# Reading a minibinder's interface with RsmD

A tyrosine on a strand of RsmD, the bacterial 16S rRNA (guanine(966)-N(2))-methyltransferase, offered a binder both a ring to lean on and a hydroxyl for hydrogen bonding. A 63-residue minibinder covering this site was mutated in steps, each made on the parent sequence, meaning the best design so far. All structures and binding changes described here were predicted, not measured.

Target sequence: MRIVSGKWRGKRITAPKNLPTRPTTDFGKEALFNILNNRYYFEDLRVLDLFSGTGNISYEFASRGTEEIVAVDMHRECVRFISKTNEELGASIQTVQSDALQWVRRNATQYDIVFADPPYEWEHYEDLAKGIIDHKLLAEGGEAIIEHSDQTDLSHLPGFTEHRRYGHVNFSFFSNPNEIEED

Starting binder: QDEDDEDLEGPEYPGKSPEESLREFLEEMAEMYREMLARGASEAQLENFFSMFRRYKRQLENQ

Modelled complex:
Amino acid sequence: MRIVSGKWRGKRITAPKNLPTRPTTDFGKEALFNILNNRYYFEDLRVLDLFSGTGNISYEFASRGTEEIVAVDMHRECVRFISKTNEELGASIQTVQSDALQWVRRNATQYDIVFADPPYEWEHYEDLAKGIIDHKLLAEGGEAIIEHSDQTDLSHLPGFTEHRRYGHVNFSFFSNPNEIEED
Amino acid sequence: QDEDDEDLEGPEYPGKSPEESLREFLEEMAEMYREMLARGASEAQLENFFSMFRRYKRQLENQ
């Protein structure tokens, strides 16, 4: 993976070959961060990266100045890799080994950005989107972004605000429902 | 260095060629840039945009 912008722009991070992760396309990451760059100051964000894998999205946030990042993955080797890479970069990414839905249900804080990139064939997209809202993960003005394939449609779920498609990469955006009413 | 010559995988929009897809993407980015200027984006936001935009523009020119 390659960091696109910020203080580590152009840096390459090589993950072990045997990790159970889908490679994020450079194009998809760049499209996502162009949207976020247009909406936010990265230094001000509290970020939750659910299904973080080898940490690709978390490193990009950190490179652009985000200081409060929690990276969650159920796979021990992914969490270990992120912890090691975090030390090598001098970053302050907090790593958590947990099932994403379990972590959502145990929520004790709020985030400005919740990002999730579940496996494309994962069967619990609706539980995730509802859980983020029901367990109050989004701070006032916060957004959740869920990456999915062309075959997934989340537009009927509570809090849905927007869908963006870049090639075969899809992002569905969610806000607190009380912030999107008839305004 | 030679790693900087790495080809980027562009978007593949249904019913469009790779060149058409890249042009459409760059048009969206240009629109976002105009929006950033209108709301007074920071130097960091502008730098982030140009670091990405230059790479894709170069790829289009090489097609």
């Amino acid at each position: 993976m390659r960091i696109v912008s910020g203080k580590w722009r152009g840096k390459r991070i090589t993950a072990p070959k045997n990790l159970p992760t889908r490679p994020t396309t450079d194009f998809g990451k760049e499209a996502l961060f162009n949207i976020l760059n247009n909406r936010y100051y990265f230094e001000d964000l509290r970020v939750l990266d659910l299904f973080s894998g080898t940490g690709n999205i978390s490193y990009e946030f950190a490179s652009r100045g985000t200081e409060e990042i929690v990276a969650v993955d159920m796979h021990r080797e992914c969490v270990r890799f992120i912890s090691k890479t975090n030390e090598e970069l001098g970053a302050s990414i907090q790593t958590v080994q947990s099932d994403a839905l379990q972590w959502v249900r145990r929520n004790a804080t709020q985030y400005d950005i919740v990002f999730a990139d579940p496996p494309y064939e994962w069967e619990h997209y609706e539980d995730l989107a509802k859980g983020i809202i029901d367990h109050k993960l989004l701070a006032e003005g916060g957004e959740a972004i869920i990456e999915h394939s062309d075959q997934t449609d989340l537009s009927h779920l509570p809090g849905f605000t927007e869908h963006r498609r870049y090639g075969h990469v899809n992002f569905s955006f969610f806000s607190n429902p009380n912030e999107i009413e008839e305004d | 260095q030679d790693e900087d010559d790495e080809d980027l995988e562009g978007p593949e929009y249904p019913g469009k060629s790779p060149e058409e897809s890249l042009r459409e993407f760059l048009e969206e980015m240009a629109e976002m840039y105009r929006e950033m200027l209108a709301r007074g984006a920071s130097e960091a936001q502008l730098e982030n945009f140009f670091s990405m935009f230059r790479r894709y523009k170069r790829q289009l020119e090489n097609q």

That tyrosine, Y166, met the binder's leading loop and first helix, while the second helix lay against target E30, N34 and N37. Mutations below always refer to the binder.

## The helices and the Y166 patch

Step 1 combined Q45N and S51Q. Binder Q45 had hydrogen-bonded to target N37 and Y40 and rested against Y41, while S51 only grazed target V4, S5 and R9. With both mutations in place, predicted affinity fell. No reliable pose emerged, but asparagine may have been too short for glutamine's hydrogen bonds.

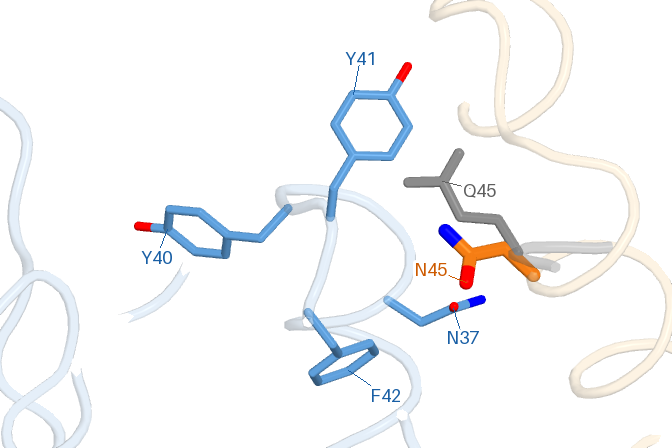
Q45N overlaid on the parent pose near target N37, Y40 and Y41, with the old side chain gray, the new orange and target residues blue. These views use one predicted model apiece and draw its polar contacts as dashes; the text goes by what most predictions agree on, which may be fewer bonds.

Step 2, E28R, replaced a glutamate that formed a salt bridge with target R164 and a hydrogen bond with Y166. The result was likely a poorer binder than the parent sequence. Its placement was uncertain, though a positive charge facing R164 would plausibly turn attraction into repulsion.

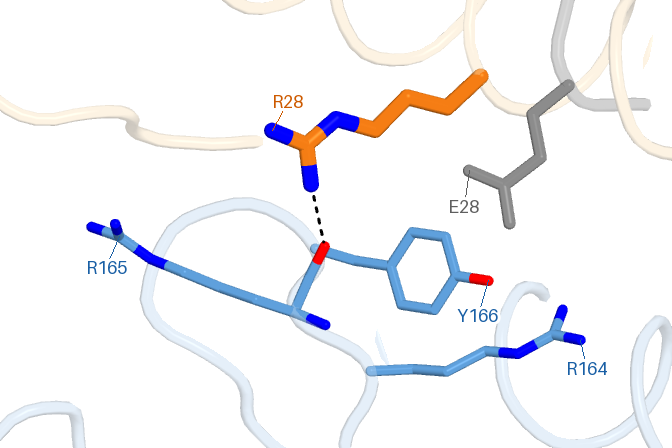
E28R beside target R164, R165 and Y166.

Step 3 paired Y13F with E35D. Binder Y13 had lain against target Y166 and G167, and E35 had hydrogen-bonded to target N38. The prediction classed the pair as affinity-reducing and left its geometry unresolved. Either the missing hydroxyl or the shorter acid could have been responsible.

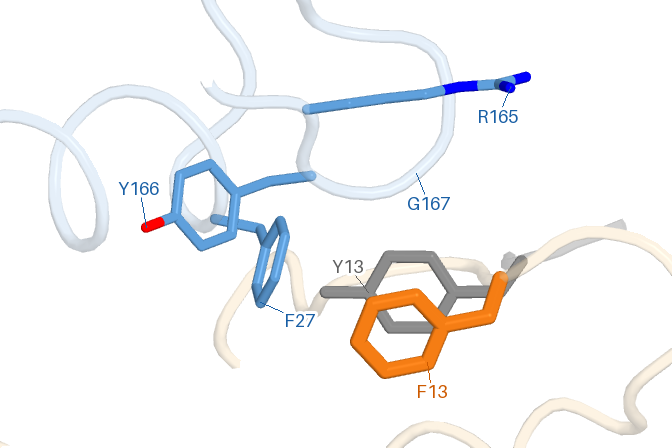
Y13F overlaid on the parent pose near target F27, Y166 and G167.

Step 4 made P11V, where proline had touched target F27. Once valine was in the sequence, expected affinity was lower. The complex could not be modelled reliably; perhaps proline's ring had held the loop in a shape suited to F27.

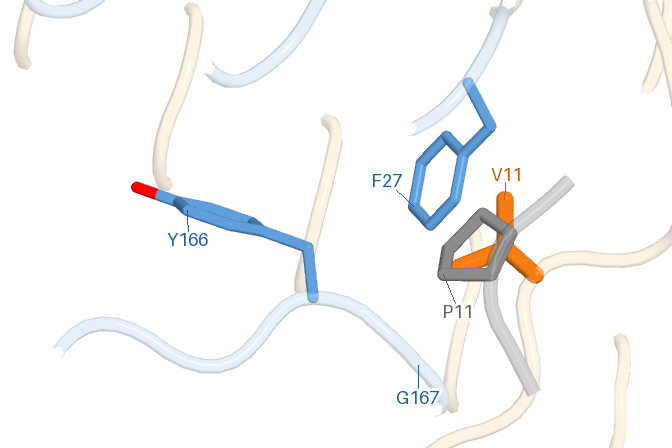
P11V near target F27, Y166 and G167.

Step 5 introduced F25L and R55N. Binder F25 had nestled among target F27, A31 and Y166, and R55 had paired with target E30. This variant was predicted to bind less well than its parent and had no dependable pose. Reduced hydrophobic coverage and a lost salt bridge were both plausible costs.

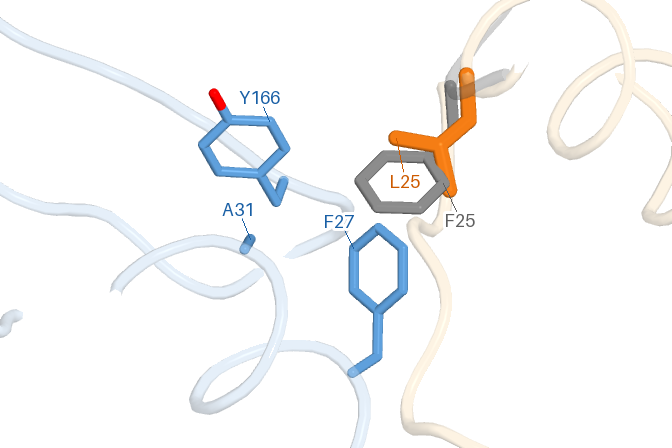
F25L overlaid on the parent pose among target F27, A31 and Y166.

## The leading loop and the rim

Step 6 joined E6R and R39Q. Binder E6 had formed a salt bridge with target R12, and binder R39 had hydrogen-bonded to the backbone of target N38. The pair was computed to be affinity-reducing. Without a trustworthy structure, repulsion from R12 and a shortened reach toward N38 remained guesses.

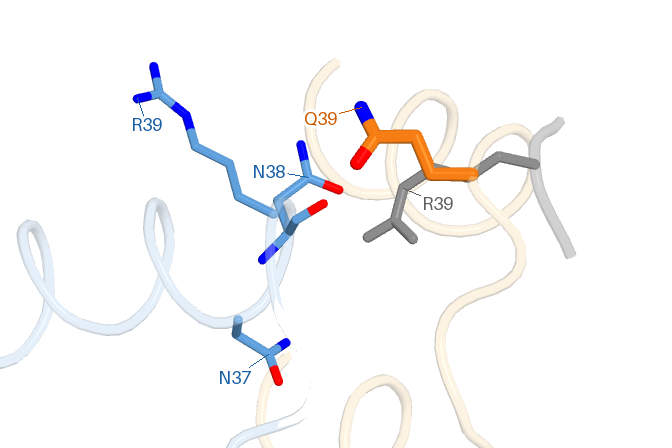
Binder R39Q overlaid on the parent pose near target N37, N38 and R39.

Step 7 made L8F and F50L, at positions without steady target contact. With these mutations, modelled affinity dropped. No convincing pose was found, and the earlier contacts did not explain the loss.

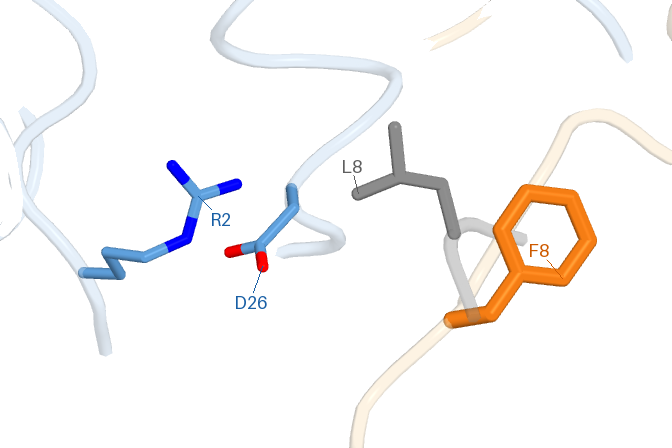
L8F with target R2 and D26.

Step 8 combined P11Y and S42F. The proline had rested on target F27, and the serine had brushed target Y41. The outcome was likely a weaker binder, of uncertain placement. Both proline replacements had now fared poorly, consistent with a need for loop rigidity, although S42F could have contributed here.

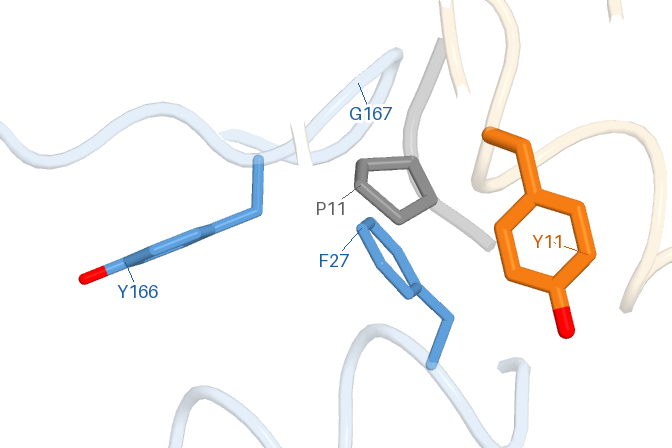
P11Y near target F27, Y166 and G167.

Step 9 introduced L8P and E12N. Binder L8 had lacked steady contact, and E12 had skimmed target G167 and H168. The prediction classed this variant as affinity-enhancing, and it became the parent sequence. Neither position gained contacts, but binder Y13 now packed against target F27, and binder N48 against target N37. The loop may have settled differently.

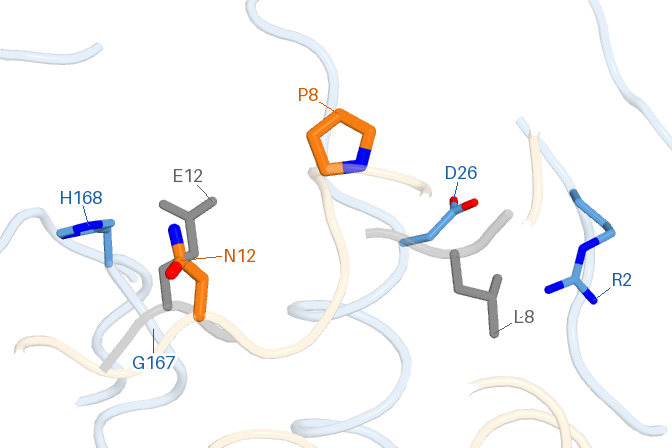
L8P and E12N with target R2, D26, G167 and H168.

Step 10, N12E, restored glutamate where asparagine had lightly touched target G167 and H168. Once it was back, predicted affinity was lower. The light contact persisted, but binder Y13 and F25 lost their packing against target F27, as did binder S42 against target Y41. Asparagine therefore seemed to help indirectly in this background, and it stayed.

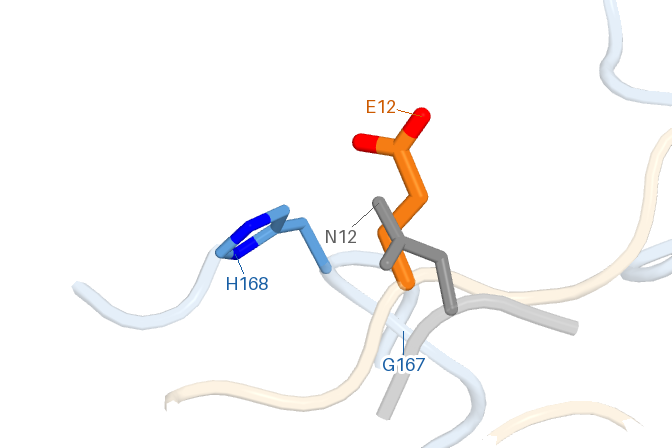
N12E beside target G167 and H168.

## The hydrophobic middle

Step 11 paired F25V with S42I. Binder F25 had contacted target F27, A31 and Y166, while S42 lay against target Y41. The variant was predicted to be a far poorer binder and could not be placed reliably. Like leucine earlier, valine may have underfilled the aromatic patch, but neither mutation was tested alone.

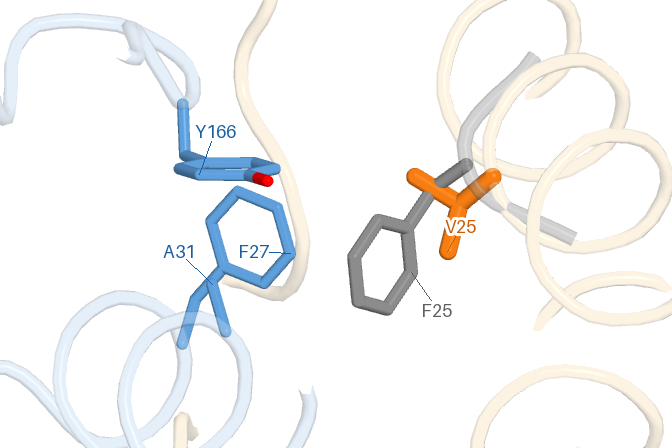
F25V overlaid on the parent pose among target F27, A31 and Y166.

Step 12 made F49N and Y56M. Binder F49 had grazed target N34 and N37; Y56 had leaned on target F27 and E30, hydrogen-bonding to the latter. The computed verdict was affinity-reducing, with no clear pose. Removing two rings and a hydroxyl could have cost both packing and polar contact.

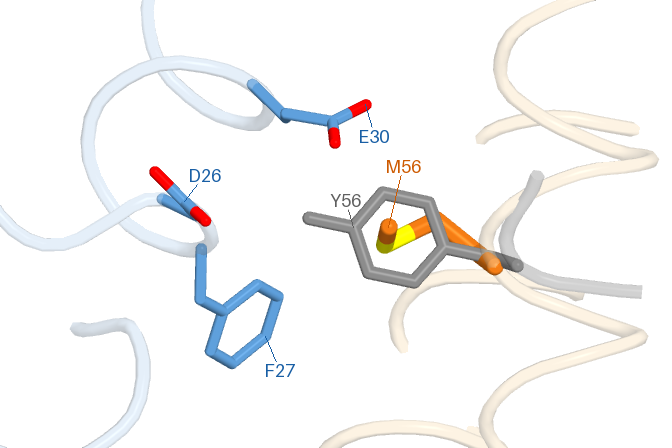
Y56M near target D26, F27 and E30.

Step 13 combined N12E and M52F. Binder N12 had brushed target G167 and H168, and M52 had packed against target V4, E30 and N34. With both mutations, predicted affinity rose, and both were carried forward. F52 kept the E30 and N34 contacts. Binder P11 and M29 gained packing against target Y166, and N48 against target S5, while the binder-to-target contacts Y13–F27, E35–N38 and S42–Y41 disappeared.

Because N12E alone had hurt the same parent, the gain pointed to M52F. A broad, rigid ring may have seated the binder better against the target helix.

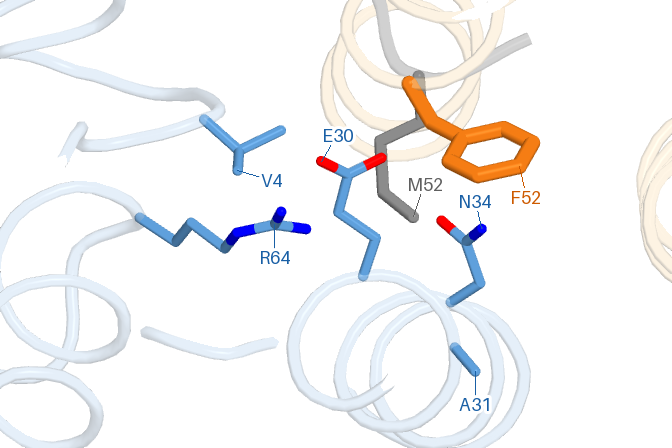
M52F among target V4, E30, A31, N34 and R64.

Step 14, L22I, changed a first-helix residue with no steady target contact. This was likely a better binder, according to the prediction, and became the parent sequence. Isoleucine made no steady contact either, so the interface offered no explanation; altered packing within the binder was one possibility.

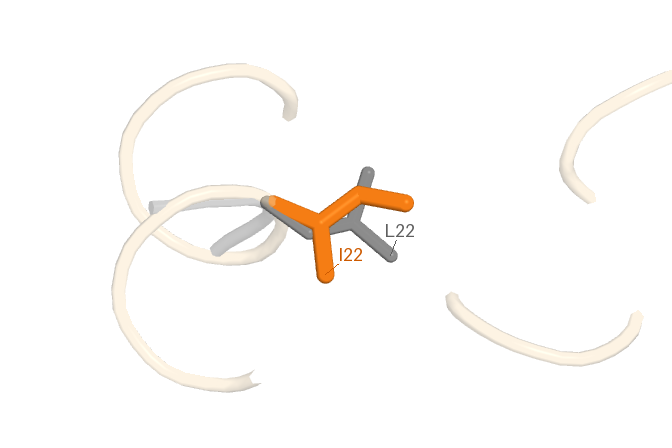
L22I, with no target residue close enough to draw.

## Along the target helix, from N37 to D26

Step 15, Q45S, replaced the glutamine that hydrogen-bonded to the backbones of target N37 and Y40 and packed against N37 and Y41. It was computed to be strongly affinity-reducing. No credible pose remained, but serine, like asparagine before it, was probably too short to maintain that network.

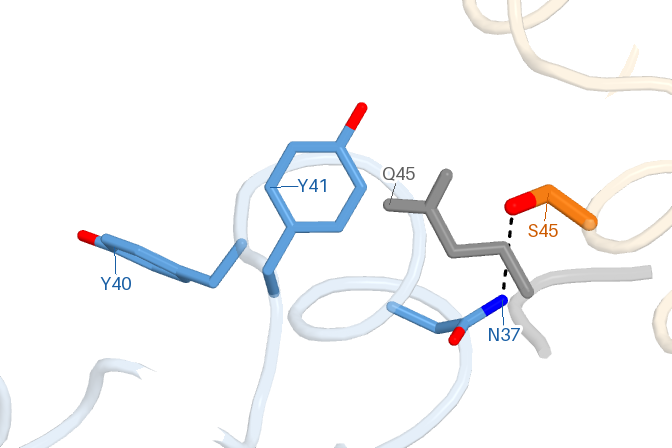
Q45S beside target N37, Y40 and Y41.

Step 16 introduced E9L and M32Y. Binder E9 had scarcely reached target F27, whereas M32 sat against target N34 and I35. With this pair, expected affinity fell sharply. The geometry was unresolved; tyrosine might have crowded a space suited to flexible methionine, though E9L could also have mattered.

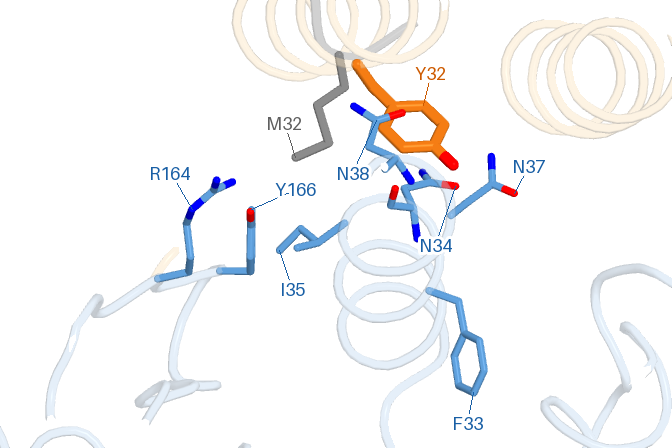
M32Y overlaid on the parent pose near target N34, I35 and N38.

Step 17 joined R39N and F52M. Binder R39 had bonded to the backbone of target N38, and F52 had covered target E30 and N34. The variant was modelled as a much poorer binder, without a settled pose. Undoing the favorable phenylalanine probably contributed, perhaps compounded by losing arginine's reach.

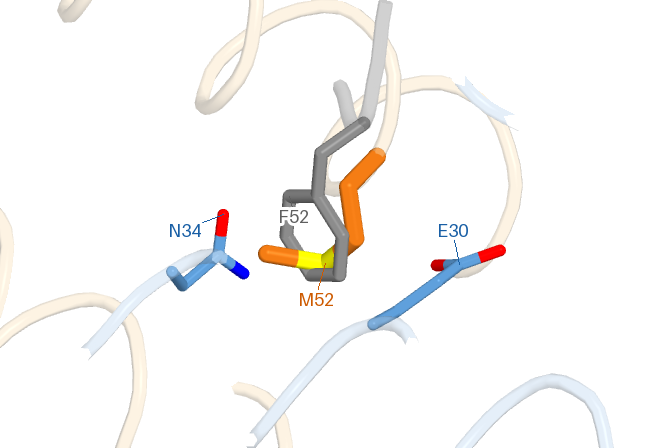
F52M beside target E30 and N34.

Step 18 made E3D and R55E. Binder E3 had paired with target R12, while R55 formed salt bridges with target D26 and E30 despite lying near target R2. The prediction classed the pair as strongly affinity-reducing and gave no reliable structure. An acid facing two acids was the likeliest problem, although E3D's effect was not separated.

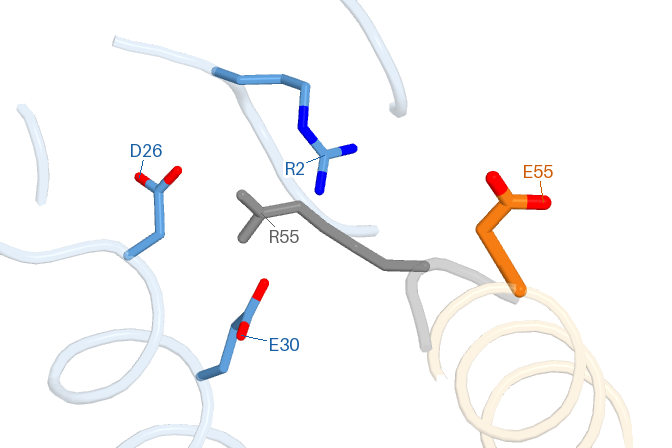
R55E overlaid on the parent pose near target R2, D26 and E30.

## The whole interface

The best design came from step 14 and carried L8P, L22I and M52F, with position 12 back at glutamate. It was predicted to bind far better than the starting binder, through a confidently modelled interface.

Final binder: QDEDDEDPEGPEYPGKSPEESIREFLEEMAEMYREMLARGASEAQLENFFSFFRRYKRQLENQ

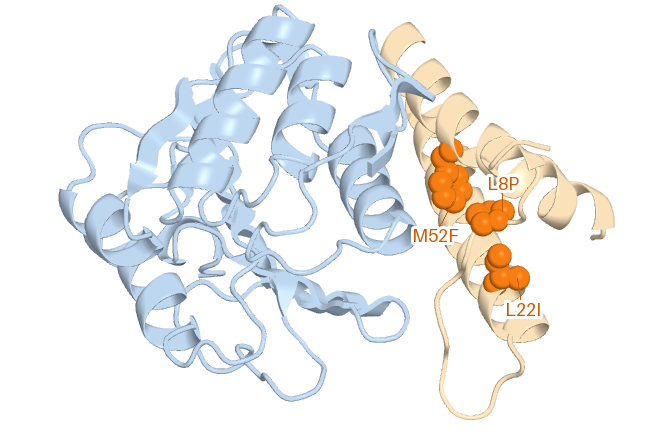
The final complex, with the target pale blue, the binder pale orange and side chains that differ from the start as orange spheres.

The predictions favored a hydrophobic middle bordered by long polar side chains and complementary charges. The clearest preferences were for an acid at binder position 28 facing target R164, glutamine at 45 reaching target N37 and Y40, proline at 11 against target F27, and phenylalanine at 52 over target E30 and N34. Away from the interface, they favored isoleucine at 22.

Paired mutations gave more tentative support to aromatic rings at binder positions 25 and 56, flexible methionine at 32, and arginines at 39 and 55 for the target's N38 backbone and D26/E30 patch, respectively. The predictions argued against reversing paired charges, shortening side chains that reached the target backbone, and shrinking the rings around target F27 and Y166.